The target was a START-like domain-containing protein from Bacteroidota, with this sequence: MSKKQLYTLEYPVRCSPTILYDFLATSSGLQEWFADKVDDEDGTFSFSWNGSEDTAEVLDQEEEKFIRFHWSHAPKDEYFEFAIEKSEVTNQTILVIKDFAEKKEIKDQSMLWDHQVKDLFHRLGN

The starting design was a 72-residue minibinder: GFNFFARIPNPRFRRLFQRKFNRYYSFYEREYGGKMSEEEFEEMIEELFERLFERFEEEYLEEEEEEEEEEQ

Predicted structure:
Amino acid sequence: MSKKQLYTLEYPVRCSPTILYDFLATSSGLQEWFADKVDDEDGTFSFSWNGSEDTAEVLDQEEEKFIRFHWSHAPKDEYFEFAIEKSEVTNQTILVIKDFAEKKEIKDQSMLWDHQVKDLFHRLGN
Amino acid sequence: GFNFFARIPNPRFRRLFQRKFNRYYSFYEREYGGKMSEEEFEEMIEELFERLFERFEEEYLEEEEEEEEEEQ
Repeated sequence: MSKKQLYTLEYPVRCSPTILYDFLATSSGLQEWFADKVDDEDGTFSFSWNGSEDTAEVLDQEEEKFIRFHWSHAPKDEYFEFAIEKSEVTNQTILVIKDFAEKKEIKDQSMLWDHQVKDLFHRLGN
Repeated sequence: GFNFFARIPNPRFRRLFQRKFNRYYSFYEREYGGKMSEEEFEEMIEELFERLFERFEEEYLEEEEEEEEEEQ
């Protein structure tokens, strides 16, 4: 029986938490890198890829720290999250992504995140 | 044949798979579209589809069984 499991990705970036959070937690910011179209209504986000729409609710957030989403169609205990941390060693800002996927899919999903984050960092001037 | 999603007769499951697939497709097209031959890109997309579909089909068959067992 395959079950989705939590996995975590970390991406160092040269960007203030204030600027980075705007790209992670607003519809206009997310539209720059995460999805083709993004709309936001009272904590419900609509994301579109290639004409297909998906919705997610914000479960929790803290400015400049994190935002956690739940896909409307996913099991109740699944989520995806963008968090902003600071490296204790280099003092760099770190984008931390948590997500759920089946073990067999994690490699493909991680490659997708890598490419999306590359777009995000390009938009940030990195 | 032309419509990959016709292989999923259940409308709910078809929409769920379309969402997953289109997220990958949007990115693959942006990253690789125009950077390889149409034949190479099409083959890559077919491989992506089959890989995702196999995992999706397994997941949704399992979900269907759970829903049927929980209904009283």

The site in question centered on a helical stretch of the target. It ran from the charged and polar K104, E105, D108 and Q109, through the hydrophobic M111, L112 and W113, to H115, Q116, K118 and D119. Beside it lay strand residues such as D36, W49, S52, E53 and D54, and loop residues including F34, N50, H73 and E102. All structures and outcomes here were computed, and none was checked by experiment.

## Mutant 1: R23F

R23F, in helix 2 of the binder, gave weaker predicted binding than the starting design. The replacement exchanged a long, positively charged side chain for an aromatic ring with no hydrogen-bond donors. Neither the start nor the mutant could be placed on the target with confidence, so no particular contact could be blamed.

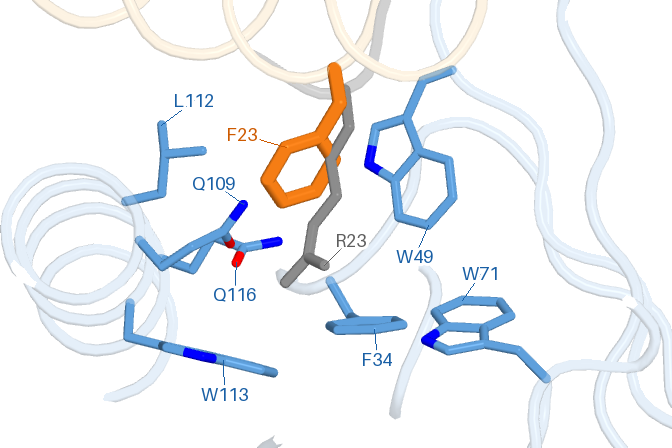
R23F among target F34, W49, L112, W113 and Q116, with the old side chain in gray, the new one in orange and target residues in blue. The close-ups each come from a single predicted structure, whose polar contacts are dashed; only those that persist from model to model count as bonds in the text.

## Mutant 2: R23N+E58L

The pair R23N+E58L was disfavored by the calculation. It put a short, neutral amide in binder helix 2 and a leucine in place of an acid in helix 3. The binding mode remained uncertain, and the effects of the two replacements could not be separated.

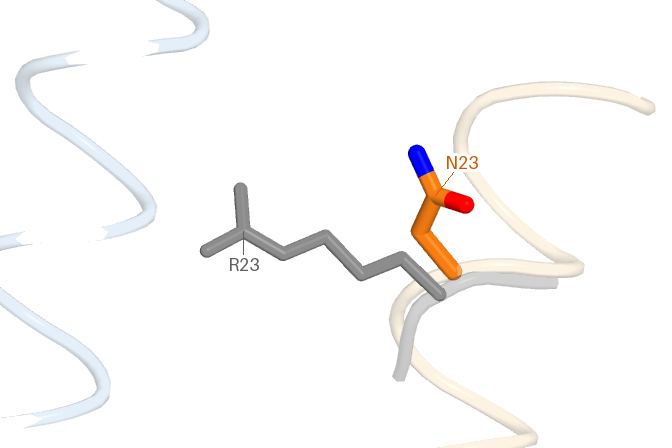
R23N, with the old binder superimposed on the new pose and no target residue near enough to draw.

## Mutant 3: F27Q

With F27Q, predicted affinity stayed about where it had started. A bulky aromatic residue in binder helix 2 became a flexible, polar one, but the model still offered no dependable arrangement of the two proteins. The replacement was not kept.

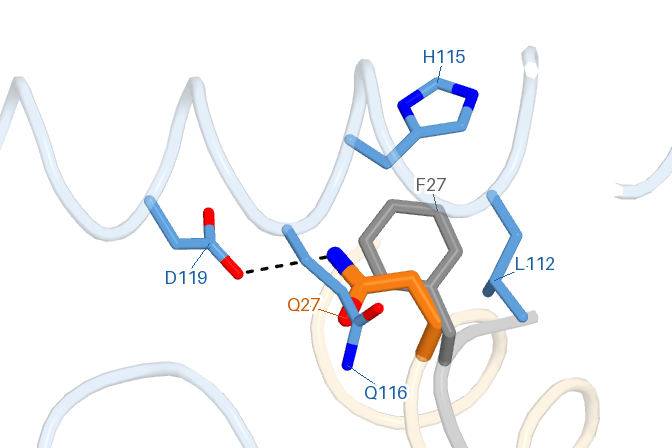
F27Q shown with target L112, H115, Q116 and D119.

## Mutant 4: N22T

Predicted affinity decreased with N22T. Threonine branches close to the backbone and is an awkward fit in many helices, so it may have suited binder helix 2 poorly. That remained a guess, as there were no trustworthy contacts to compare.

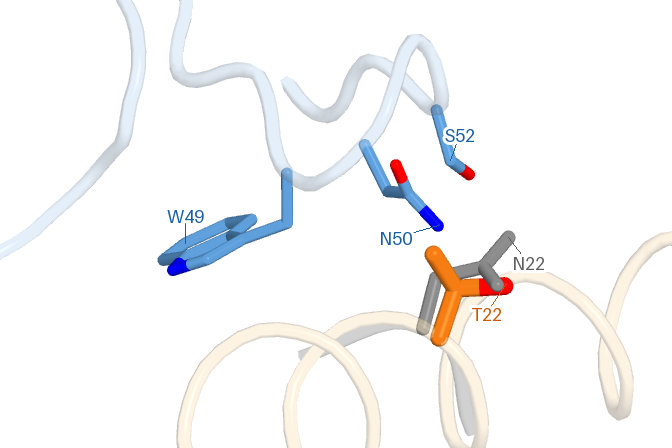
N22T alongside target W49, N50 and S52.

## Mutant 5: R30Y

R30Y made the modelled interface deteriorate relative to the start. Binder helix 2 gave up a flexible cation for a stiffer, neutral aromatic group. The complex was too uncertain, before and after, to show why this hurt.

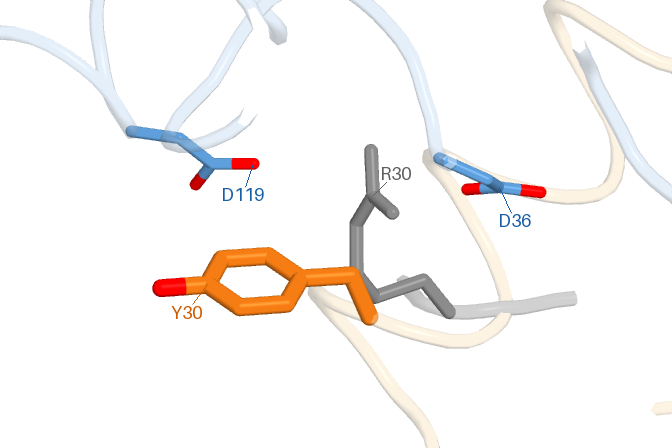
R30Y with target D36 and D119.

## Mutant 6: R23F+R55K

The calculation disfavored R23F+R55K. Here the phenylalanine in binder helix 2 came with a charge-preserving swap in helix 3, and again no reliable placement emerged. R23F had already been unfavorable alone, so the result said little about lysine at position 55. The starting design remained the current lead.

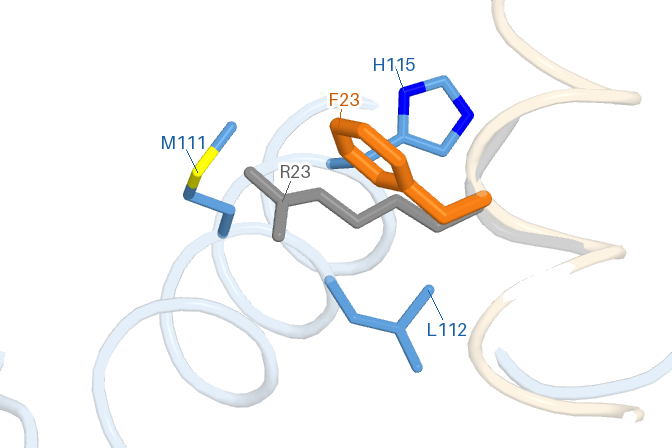
R23F near target M111, L112 and H115, with the old binder overlaid on the new pose.

## Mutant 7: R51K

R51K left predicted binding essentially unchanged. This conservative replacement kept the positive charge in binder helix 3 while trading a guanidinium group for an amine. It did not settle how the binder sat on the target, and it was dropped.

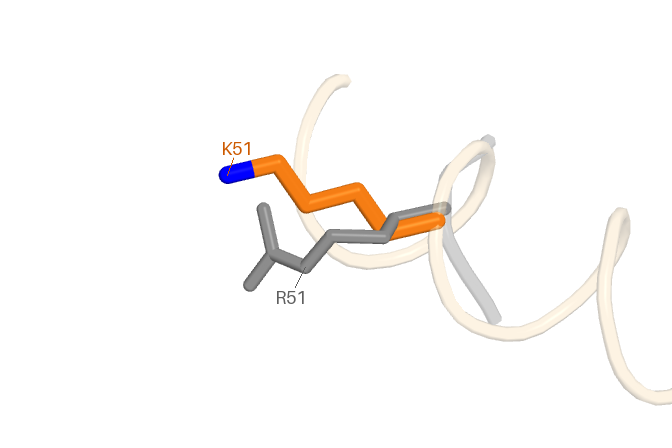
R51K after superposition of the old binder on the new pose, with no target residue within drawing range.

## Mutant 8: R55Y

The modelled interface improved with R55Y, and this mutant became the current lead. For the first time the binder had a well-defined position on the target. Its new Y55, in helix 3, rested against target K104 and E105 and formed hydrogen bonds with the backbone of K104 and with D108.

Tyrosine was a plausible match for this charged patch, since a ring can lie along the hydrocarbon portions of lysine and glutamate while the hydroxyl reaches polar partners. The original arginine may also have been uncomfortable beside the positive K104. This mutant alone could not distinguish between packing, hydrogen bonding and charge removal as the source of the gain.

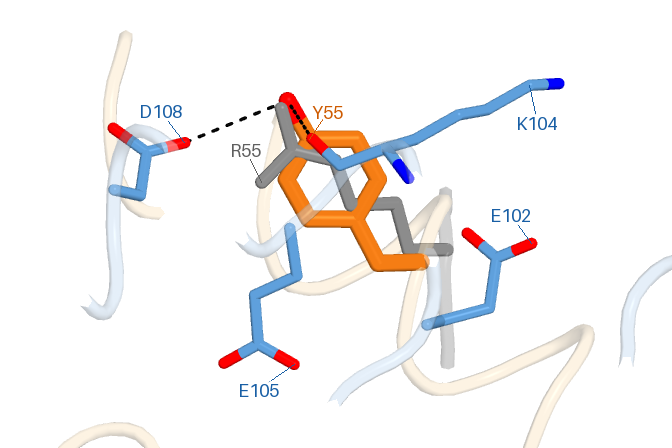
R55Y with target E102, K104, E105 and D108.

## Mutant 9: Y24F

Adding Y24F to the current lead weakened predicted binding. Y24, in binder helix 2, had hydrogen-bonded to target E105 and Q109, including the Q109 backbone, while lying against D108, Q109 and L112. Phenylalanine preserved that packing but made none of those hydrogen bonds.

Other contacts shifted too. Binder R19 gained a salt bridge to target D54 and contact with W71, and binder E58 paired with target K104. Meanwhile, hydrogen bonds disappeared between binder R19, N22 and Y55 and, respectively, the target's E53 backbone, S52 and D108. Because the replacement removed only a hydroxyl, the simplest inference was that this group helped hold helix 2 in register against the target helix. Y24 was retained.

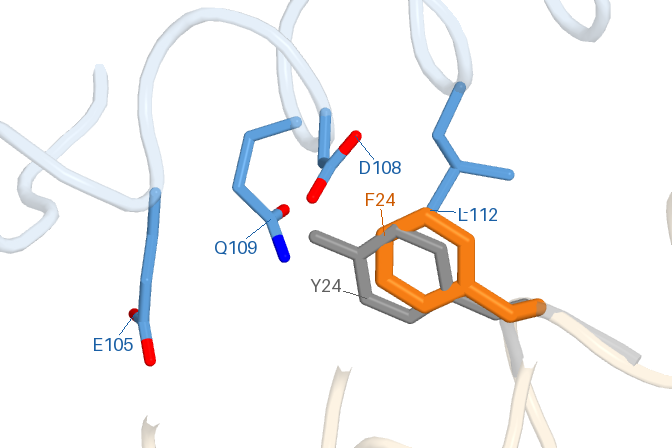
Y24F beside target E105, D108, Q109 and L112.

## Mutant 10: E58K

The charge reversal E58K made no appreciable difference to predicted affinity. Neither the glutamate nor the lysine at this spot in binder helix 3 held a consistent contact with the target, which probably explained the indifference. The current lead kept E58.

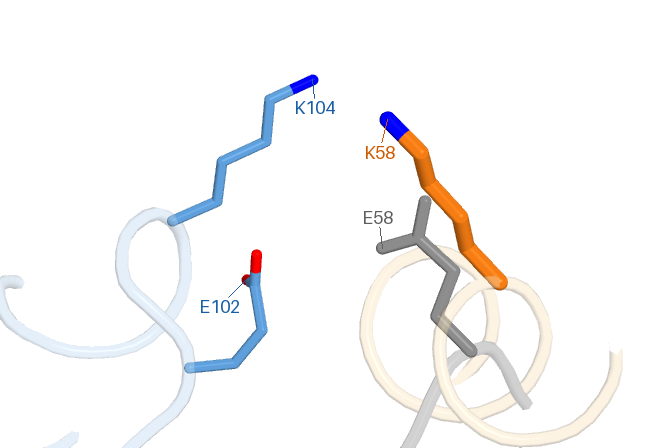
E58K shown with target E102 and K104.

## Mutant 11: R19K+E62A

R19K+E62A was favored by the calculation, and both replacements were carried forward. In binder helix 2, R19 had hydrogen-bonded to target H73 and the backbone of E53, whereas K19 lay against D54. In the loop after helix 3, binder E62 had only grazed target S2 and K3, and the alanine settled against target M1.

Elsewhere, binder E58 gained a salt bridge to target K104, and binder R23 lost its packing against target W113. A lysine next to an aspartate made electrostatic sense, and a small neutral residue may have fitted more easily by the target's N terminus. Neither replacement was tested alone, however, so the credit belonged to the pair.

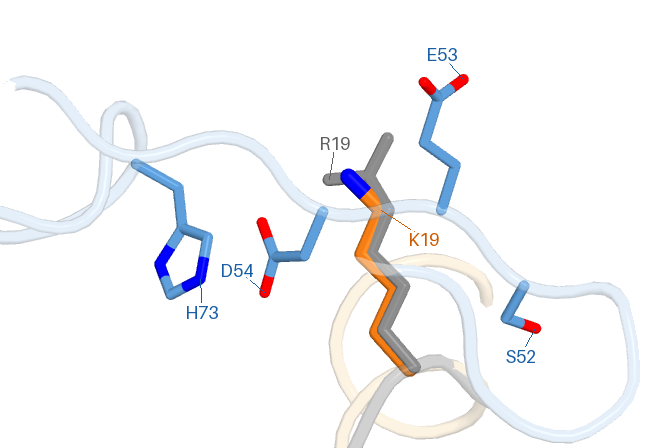
R19K with target S52, E53, D54 and H73.

## Mutant 12: F27V

Predicted affinity increased with F27V, which joined the current lead. The phenylalanine in binder helix 2 had reached target F34 and W49 as well as L112, H115 and Q116. Valine kept only the contacts on the target helix, with L112, H115 and Q116.

Its neighbors adjusted: binder R23 regained contact with target W113 and binder Y28 came against target L112, although binder Y24 lost its packing on target Q109. A reasonable reading was that the large ring had crowded this part of the interface, and that a compact hydrophobic residue let the surrounding side chains fit better. Touching more of the target had not made phenylalanine the better choice.

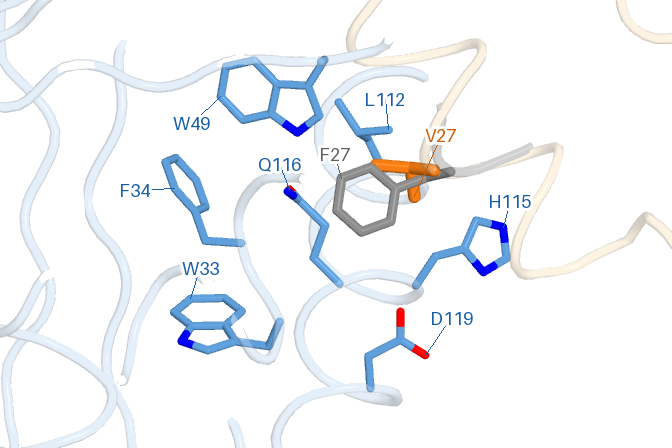
F27V among target F34, W49, L112, H115 and Q116.

## Mutant 13: Y55I

Y55I produced about the same predicted binding as the current lead and was not adopted. Isoleucine lost the tyrosine's hydrogen bonds to target D108 and the K104 backbone, but it still leaned on K104 and E105 and also reached E102. This suggested that the earlier gain at binder position 55 did not depend on the hydroxyl or on aromaticity. A sizeable, uncharged side chain able to pack there seemed sufficient, at least in this background.

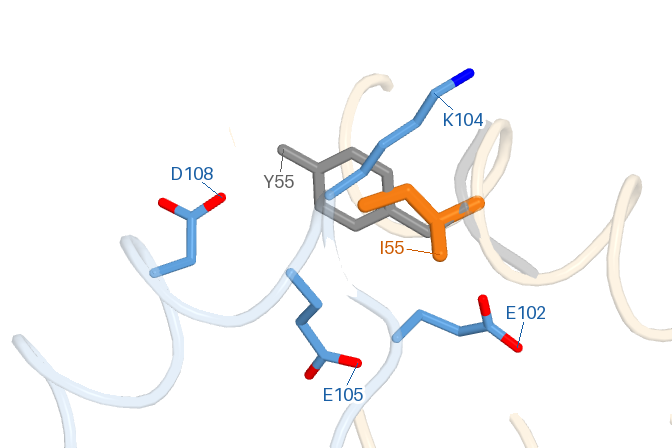
Y55I next to target E102, K104, E105 and D108.

## Mutant 14: E59S

The calculation was indifferent to E59S. In binder helix 3, E59 had touched target E102, bringing two negative charges close together, and serine replaced that arrangement with a hydrogen bond to E102. The exchange looked chemically attractive, but the repulsion may have been mild, or its relief offset by the lost packing. E59 stayed.

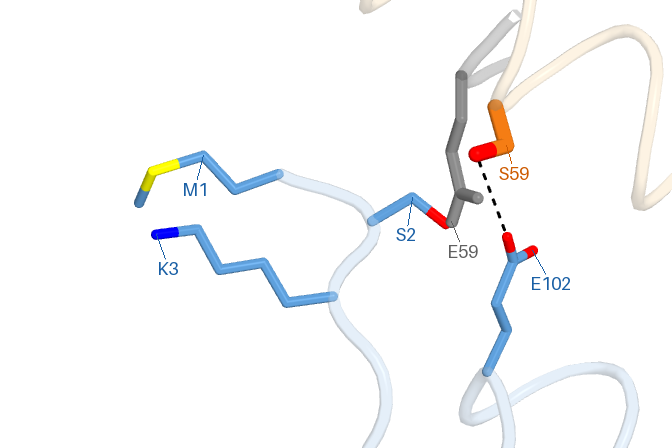
E59S with target M1, S2, K3 and E102.

## Mutant 15: R12K

Predicted affinity held steady with R12K. The position lay early in binder helix 2, where neither arginine nor lysine engaged the target consistently. With the charge preserved and no contact at stake, a neutral result was unsurprising, and the current lead was unchanged.

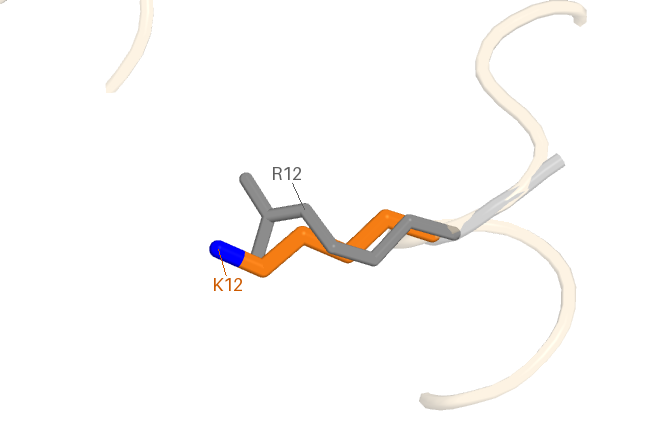
R12K, with no target residue close enough to appear.

## Mutant 16: G1S

G1S left the modelled interface about as good as before. It added a small polar side chain to the binder's N-terminal loop, at a position that made no lasting contact with the target in either version. It was not carried forward.

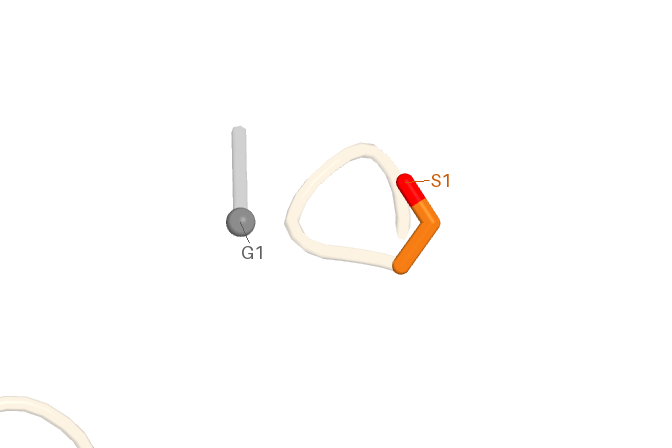
G1S, with the old binder aligned to the new pose and no target residue nearby to show.

## Mutant 17: Y55I+L61F

Together, Y55I+L61F neither strengthened nor weakened predicted binding appreciably. Binder I55 again traded the tyrosine's hydrogen bonds for packing across target E102, K104 and E105. Position 61, at the end of binder helix 3, found no regular partner as leucine or as phenylalanine.

A close approach between the positive charges of binder K20 and target K4 also disappeared, without evident benefit. The result agreed with Y55I alone, and neither replacement was kept.

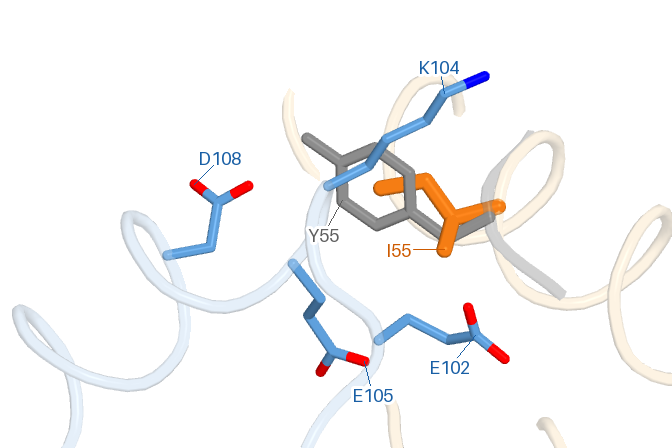
Y55I in the double mutant, with target E102, K104, E105 and D108.

## Mutant 18: F49R+E63Y

F49R+E63Y came out level with the current lead in predicted affinity. Both were drastic chemical changes, one in binder helix 3 and one in the following loop, yet neither position had a stable target contact before or after. Binder K19 picked up a hydrogen bond to the backbone of target E53, with no net gain, and the pair was set aside.

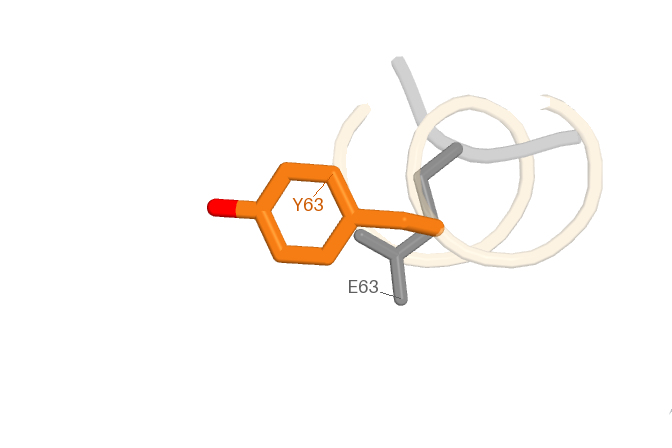
E63Y, with the old binder placed over the new pose and no target residue close enough to include.

## Mutant 19: E31A

With E31A, the modelled interface was of much the same quality, so E31 remained. This glutamate in binder helix 2 had touched target H115 and formed a salt bridge with K118, but it also sat near the negative D119. Alanine kept the H115 contact, and binder Y28 gained contact with target M111. Removing an attraction and a repulsion together may have roughly cancelled out.

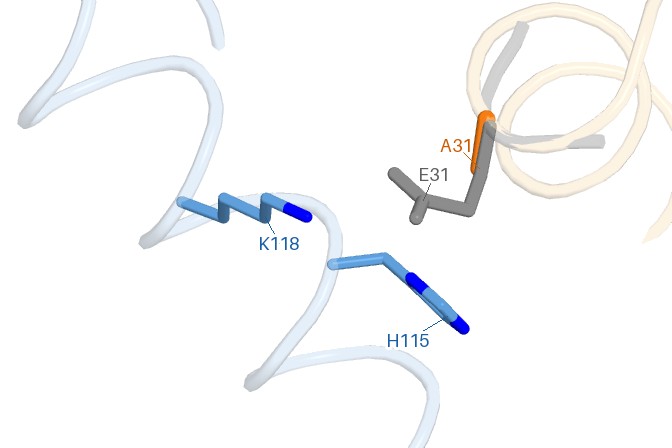
E31A beside target H115 and K118.

## The final design

The best design was mutant 12, which carried R19K+F27V+R55Y+E62A. Its predicted binding was far stronger than that of the start, and its interface was modelled with confidence.

Its sequence was: GFNFFARIPNPRFRRLFQKKFNRYYSVYEREYGGKMSEEEFEEMIEELFERLFEYFEEEYLAEEEEEEEEEQ

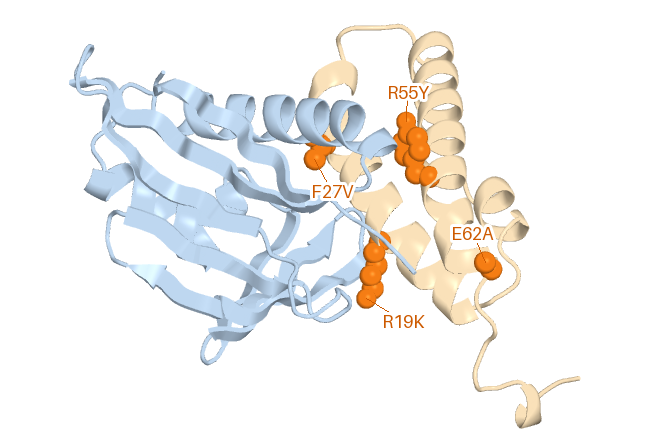
The whole final complex, with the target in pale blue, the binder in pale orange and the side chains that differ from the start as orange spheres.

## What the predictions favored

Binder helix 2 carried most of the modelled interface. The clearest preference was for tyrosine at position 24, with its ring against target D108 and L112 and hydrogen bonds to E105 and Q109. At binder position 27, compact valine was favored over phenylalanine against target L112, H115 and Q116. Nearby, binder Y28 covered target L112 and H115, and binder Y32 hydrogen-bonded to H115, though neither tyrosine was varied.

The final model also suggested reasons for some early losses. Binder R23 lay among target F34, W49, L112 and W113 while hydrogen-bonding to Q116, a role suited to a long side chain with a polar tip. Binder N22 hydrogen-bonded to target N50, and binder R30 formed a salt bridge with target D119. The predictions favored keeping these residues, although their replacements were tested only while the binding mode was uncertain.

On binder helix 3, the predictions favored a substantial uncharged residue at position 55 against target K104 and E105, with tyrosine and isoleucine serving about equally. Salt bridges from binder R51 to target D108 and from binder E58 to target K104 flanked it, without being shown to be necessary. Binder K19 and A62 were favored as a pair.

By these calculations, the things to avoid in the binder were losing the hydroxyl at 24, phenylalanine at 23 or 27, threonine at 22, tyrosine at 30 and arginine at 55. Little predicted affinity came from relieving like-charge contacts at binder positions 31 and 59, or from changing residues that did not engage the target.